The target is a Caenorhabditis SXP/RAL-2 family protein with an Ani s 5-like cation-binding domain: MFKQLVLLSFCAFLAHATMNLPTQEEYDAELKAAGMTQGGIDGLRALSQKFVSQYPIVQANKEASDKFLADYNVEVQNYVKSMSPEDQKVYADSLKKYGLA

The starting binder is a nanobody of 120 residues: QVQLVESGGGMVQPGGSLRLSCAASGVKLVLGFSSWVRRAPGKGPEWVSWIFESKGTTSYADSVKGRFTISRDNAKNTLYLQMNSLKPEDTALYYCATLELTPEGFQRHWGQGTQVTVSS

This is the structural model for those sequences.
Amino acid sequence: MFKQLVLLSFCAFLAHATMNLPTQEEYDAELKAAGMTQGGIDGLRALSQKFVSQYPIVQANKEASDKFLADYNVEVQNYVKSMSPEDQKVYADSLKKYGLA
Amino acid sequence: QVQLVESGGGMVQPGGSLRLSCAASGVKLVLGFSSWVRRAPGKGPEWVSWIFESKGTTSYADSVKGRFTISRDNAKNTLYLQMNSLKPEDTALYYCATLELTPEGFQRHWGQGTQVTVSS
Repeated sequence: MFKQLVLLSFCAFLAHATMNLPTQEEYDAELKAAGMTQGGIDGLRALSQKFVSQYPIVQANKEASDKFLADYNVEVQNYVKSMSPEDQKVYADSLKKYGLA
Repeated sequence: QVQLVESGGGMVQPGGSLRLSCAASGVKLVLGFSSWVRRAPGKGPEWVSWIFESKGTTSYADSVKGRFTISRDNAKNTLYLQMNSLKPEDTALYYCATLELTPEGFQRHWGQGTQVTVSS
């Protein structure tokens, strides 16, 4: 379960090779249509933007990238725990939709 | 079971070109964060370029911008690096790397590398 919380905001852009992947804006709209609050969406978007901007910088250093990925997993988990029960359910359903739960 | 196999390296004179390939099995590159990383003699690893998502968002290290192009053939599950205007400082072992998200978490995969040597 813990490992499965890692990256819905990132993973939505990596989903299924047979489909057009959504932009961040399209994914945010999908979450909103599913009932997530704007605050929930904004936080997930910020986490996704952090990953895309920071991981390339550290990826070539095994120790730095291992630490970044571990810290990022904890950060996502903590953020999701801070969401309302309804926002958490939308998030969990999204994980199932993309084969991550 | 994941394998990344690089090829296309070799010796070339300054100003020349090479195209590197990375054939992947056991993971779909379009579903991951894929990159080229190089290790020059006496130096640590340096990322060169990465490609992300099915629409091919790319980025390059400043040292290779305008000279190198990363691309992906989704049907062949193969990552490419086109290297033009090669310089002696581009001499390095070039690795293909991918970051896969699984239910168990992030999984990094590395190839064995292909040697690129640029010399007169």

The site combines hydrophobic helical residues of the target, including F10, F13, F51, V52, Y55 and L69, with polar Q59, S65 and D66 and a loop around L21. All three binder CDRs contact it, as do framework residues P45 and W47. Numbering runs sequentially along each chain and follows no antibody scheme. All structures and effects on binding are computed, not measured in a laboratory. Each variant is made from the parent, the best design so far.

The first change, S35R, replaces a CDR1 serine that hydrogen-bonds to target Q59. The variant is predicted to engage the target less strongly than the parent does. It has no reliable modelled pose, but arginine may be too long for a place suited to a small hydroxyl group.

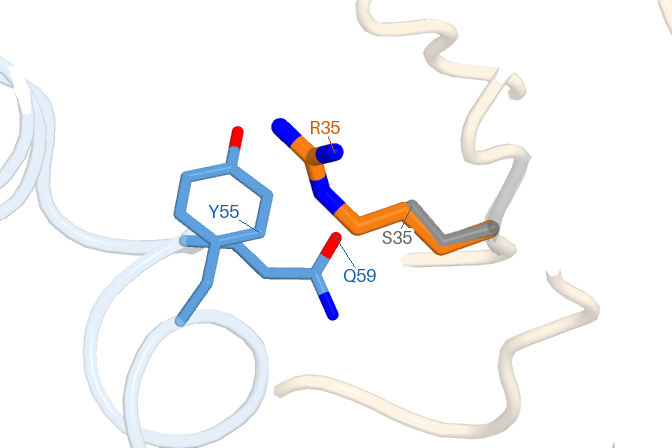
S35R overlaid on the parent's pose, with the old side chain gray, the new one orange and target Y55 and Q59 blue. Only one of the repeated predictions is pictured each time, with dashes for its possible hydrogen bonds; a bond that most other predictions lack is treated as absent in the text.

E53D shortens a CDR2 glutamate that only grazes target L14. Predicted binding holds, and the parent is retained. D53 rests against target T23, and binder S54 gains a backbone hydrogen bond with target L21, while binder F52 loses target F13. These shifts may offset one another.

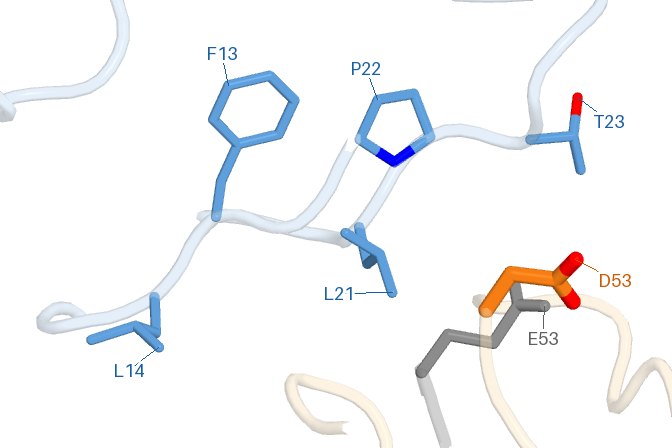
E53D beside target F13, L14, L21 and T23.

L99K and F106Y alter CDR3, where both original residues contact target F51 and L69. Binding is expected to decrease relative to the parent. No dependable pose emerges. Burying a lysine among hydrophobic groups is a plausible cost, although the pair does not separate the two effects.

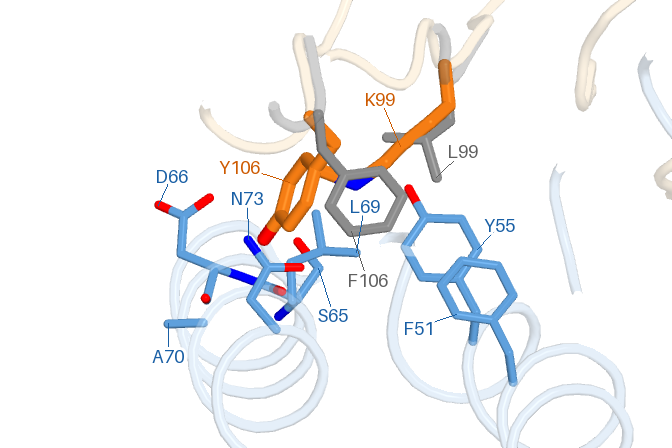
L99K and F106Y overlaid on the parent's pose, near target F51, Y55 and L69.

S54G removes a side chain lying against target L21, while R108Y replaces an arginine that hydrogen-bonds to target S65 and forms a salt bridge with D66. The variant is predicted to bind less strongly than the parent. Its placement is uncertain, but tyrosine cannot supply the salt bridge, and glycine may loosen CDR2.

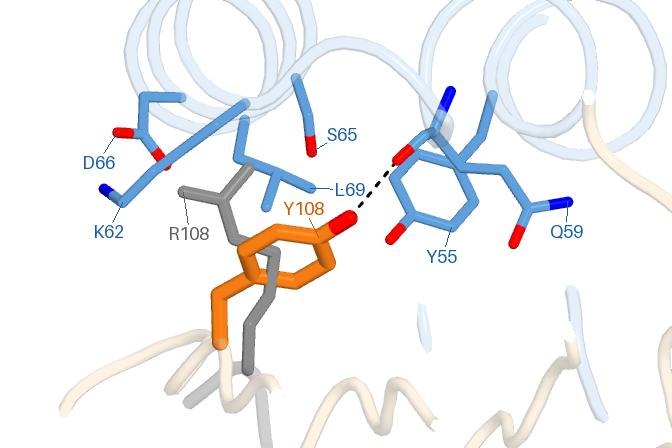
R108Y near target K62, S65, D66 and L69.

L31M changes a CDR1 leucine that contacts target A15 and A17. Predicted binding improves, and this variant becomes the parent. M31 lies against target N20 and L21. Binder F52 trades target F13 for L21, binder S54 gains a backbone hydrogen bond with L21, and binder P103 reaches target L100. The flexible, unbranched methionine may let the target loop settle against CDR2.

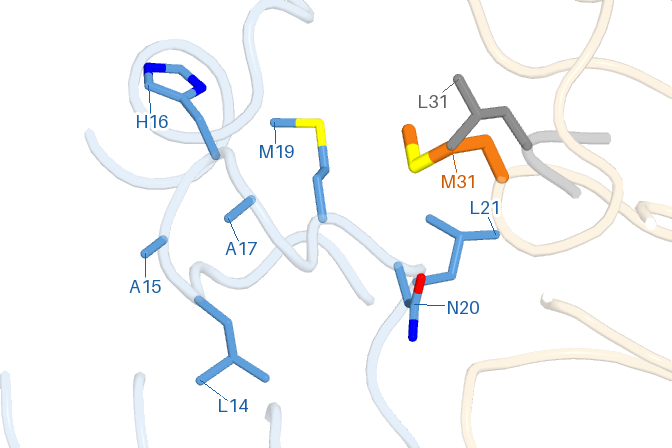
L31M with target A15, A17, N20 and L21.

E53G and P103V replace a glutamate now resting on target L21 and T23 and the proline touching target L100. Binding is expected to fall far below that of the parent. No pose is reliable enough to explain this, though both changes could add backbone freedom to their loops.

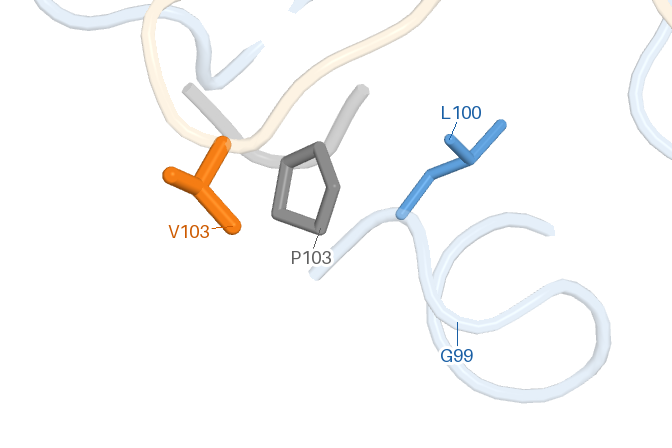
P103V overlaid on the parent's pose, beside target G99 and L100.

R108Y, now made alone, removes the arginine paired with target S65 and D66. The variant is predicted to engage the target much less strongly than the parent does, and its pose is unresolved. The arginine's polar bonds probably outweigh any repulsion from nearby target K62.

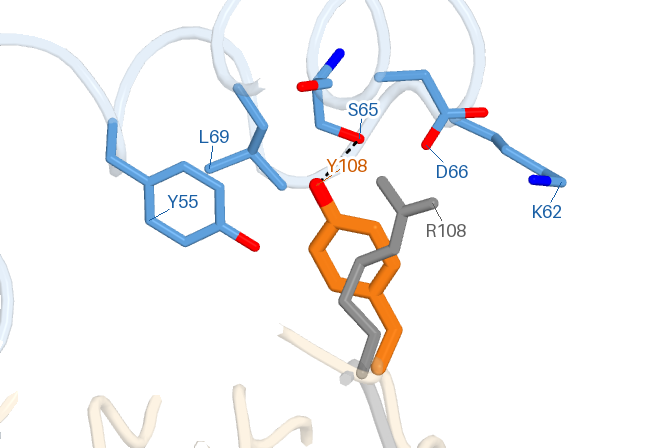
R108Y among target Y55, K62, S65 and D66.

P103E puts a carboxylate in place of the proline against target L100. Computed binding worsens. The new contacts cannot be assigned, but a charged group is likely a poor partner for leucine.

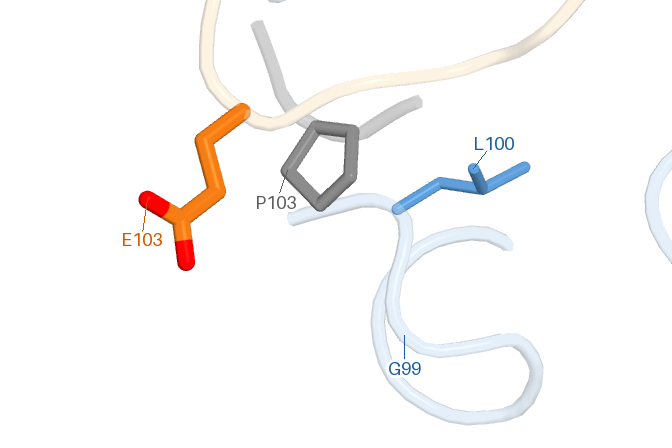
P103E overlaid on the parent's pose, next to target G99 and L100.

E53G alone removes the side chain that meets target L21 and T23. Binding is expected to decrease, and the variant has no well-defined pose. Since aspartate is tolerated in the starting design, glycine may cost packing, charge or backbone restraint. The loss is smaller than when P103V accompanies it.

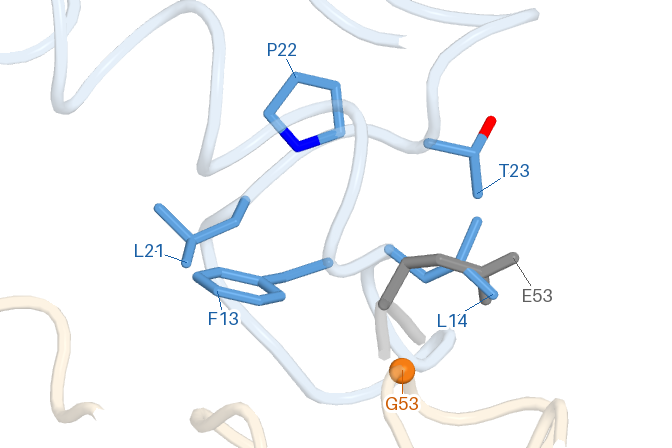
E53G near target L21, P22 and T23.

E100Y changes a CDR3 residue with no persistent target contact, and P103V again replaces the proline on target L100. The variant is predicted to bind more strongly than the parent, and both changes are carried forward. V103 keeps the L100 contact, while Y100 still has no steady partner. Binder R108 gains target L69 and is no longer close to K62, and binder V37 loses target Q59. An indirect adjustment of CDR3 is plausible, but neither change can be credited alone.

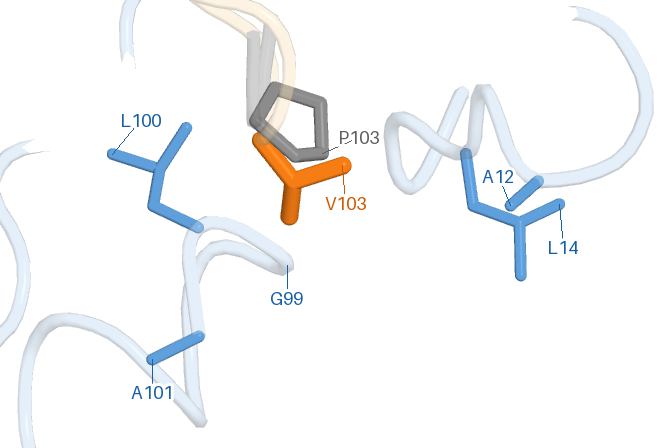
P103V with target G99, L100 and A101.

K28V replaces a CDR1 lysine that lies against target A17 and hydrogen-bonds to its backbone. Predicted binding worsens sharply. V28 touches target F13 instead, and binder S54 loses a hydrogen bond to target E26. Valine lacks both the reach and the amino group of lysine, which likely explains the loss at A17.

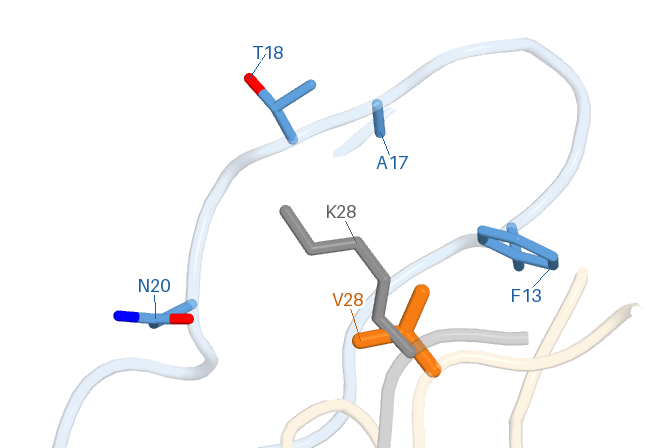
K28V beside target F13, A17, T18 and N20.

V30I enlarges a valine that contacts target N20 and shares a backbone hydrogen bond with L21, while R108H replaces the arginine on target S65, D66 and L69. Binding is expected to decrease greatly relative to the parent. Both new residues merely brush their neighbours, and binder F106 loses target F51. The shorter, mostly neutral histidine is probably a poor partner for D66, though isoleucine may share the blame.

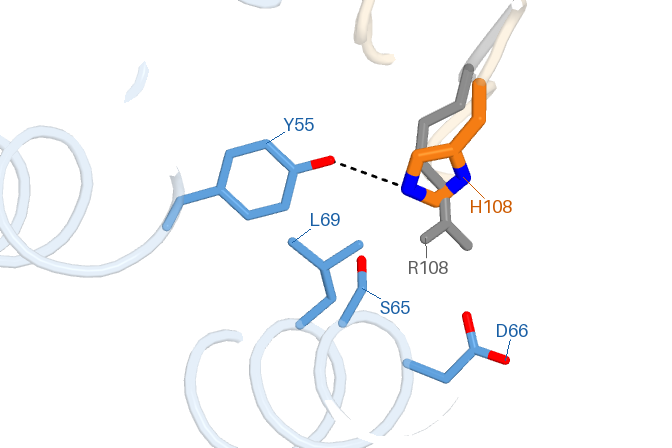
R108H with target Y55, S65, D66 and L69.

F106Y adds a hydroxyl to a ring seated against target F51, L69 and Y72. The variant is predicted to engage the target less strongly than the parent does. Y106 keeps L69 and hydrogen-bonds to target N73 but leaves F51 and Y72, while binder V30 and S54 also lose contacts. The new bond apparently does not repay the lost aromatic packing.

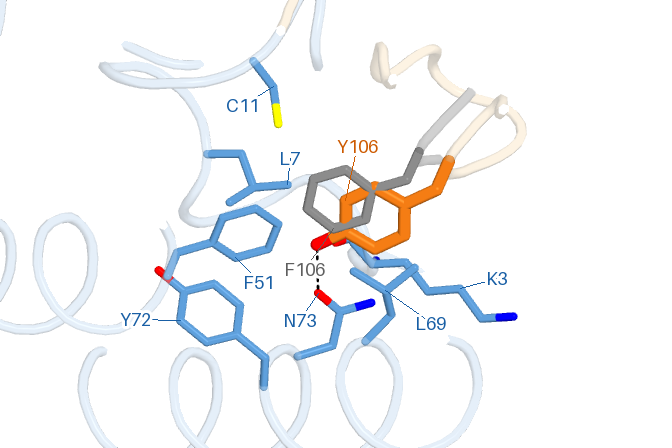
F106Y among target F51, L69, Y72 and N73.

L99I and L101V change two CDR3 leucines, the first touching target F51 and Y55 and the second target L100. Modelled binding improves, and the variant becomes the parent. I99 now meets target Y55 and L69, and V101 meets target C11. These beta-branched residues remain hydrophobic and may fit or restrain the loop better, though their separate contributions are unknown.

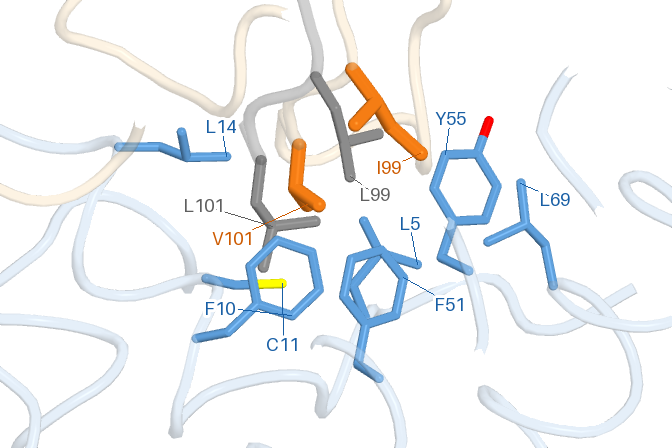
L99I and L101V with target C11, F51, Y55 and L69.

K28L replaces the lysine on target A17, and T102R replaces a threonine that only skims target L5 and L100. Binding is expected to drop steeply relative to the parent. No trustworthy pose is available. The result agrees with a need for lysine at binder position 28, but a bulky charge near the target's leucines could also contribute.

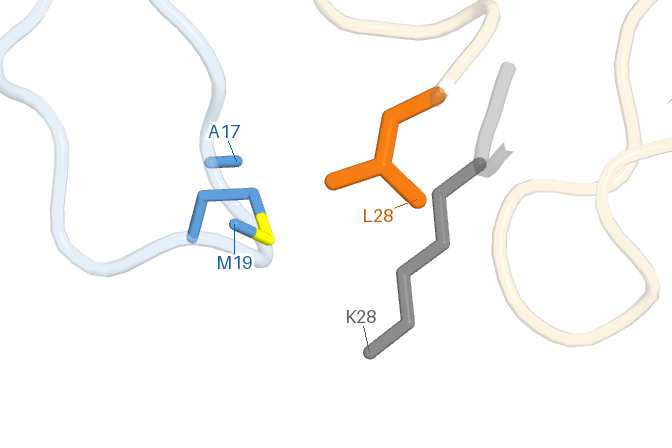
K28L near target A17 and M19.

S54Y replaces a serine that touches target N20 and hydrogen-bonds to the L21 backbone through both its own backbone and its hydroxyl. The variant is predicted to bind less strongly than the parent. Y54 lies along target N20, L21 and P22 without those bonds. Binder K55 gains a salt bridge with target E26, but binder K28 loses target A17. The large ring probably prevents the close approach that serine allows.

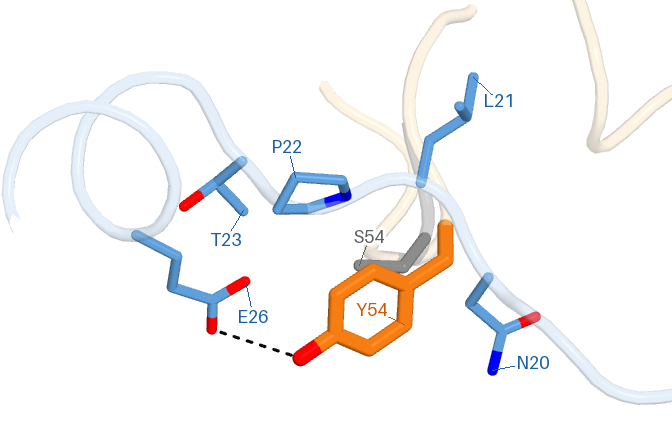
S54Y beside target N20, L21, P22 and E26.

The best design carries L31M, L99I, E100Y, L101V and P103V, and is predicted to bind far better than the start: QVQLVESGGGMVQPGGSLRLSCAASGVKLVMGFSSWVRRAPGKGPEWVSWIFESKGTTSYADSVKGRFTISRDNAKNTLYLQMNSLKPEDTALYYCATIYVTVEGFQRHWGQGTQVTVSS

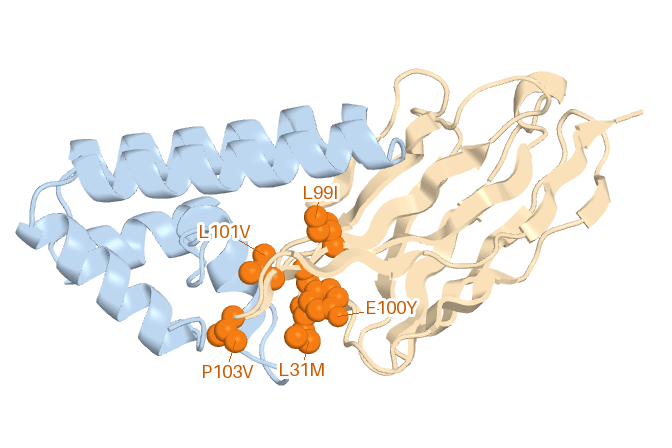
The final complex, with the target pale blue, the binder pale orange and side chains that differ from the start as orange spheres.

Against this target, the predictions favor a hydrophobic centre. Binder F33, W47, W50, F52, I99 and F106 cover the helical surface formed by target F51, V52, Y55, P56 and L69. Phenylalanine is preferred to tyrosine at binder position 106, and methionine to leucine at 31. I99 with V101, and Y100 with V103, are supported only as pairs.

Around that centre, the predictions favor polar side chains of the right length: small serines at 35 and 54 for target Q59 and the L21 backbone, an acidic residue at 53 beside target T23, lysine at 28 for target A17, and arginine at 108 for target S65 and D66. They disfavor bulk at 35 or 54, glycine at 53, glutamate at 103, and exchanging the long basic side chains at 28 and 108 for aliphatic or aromatic ones.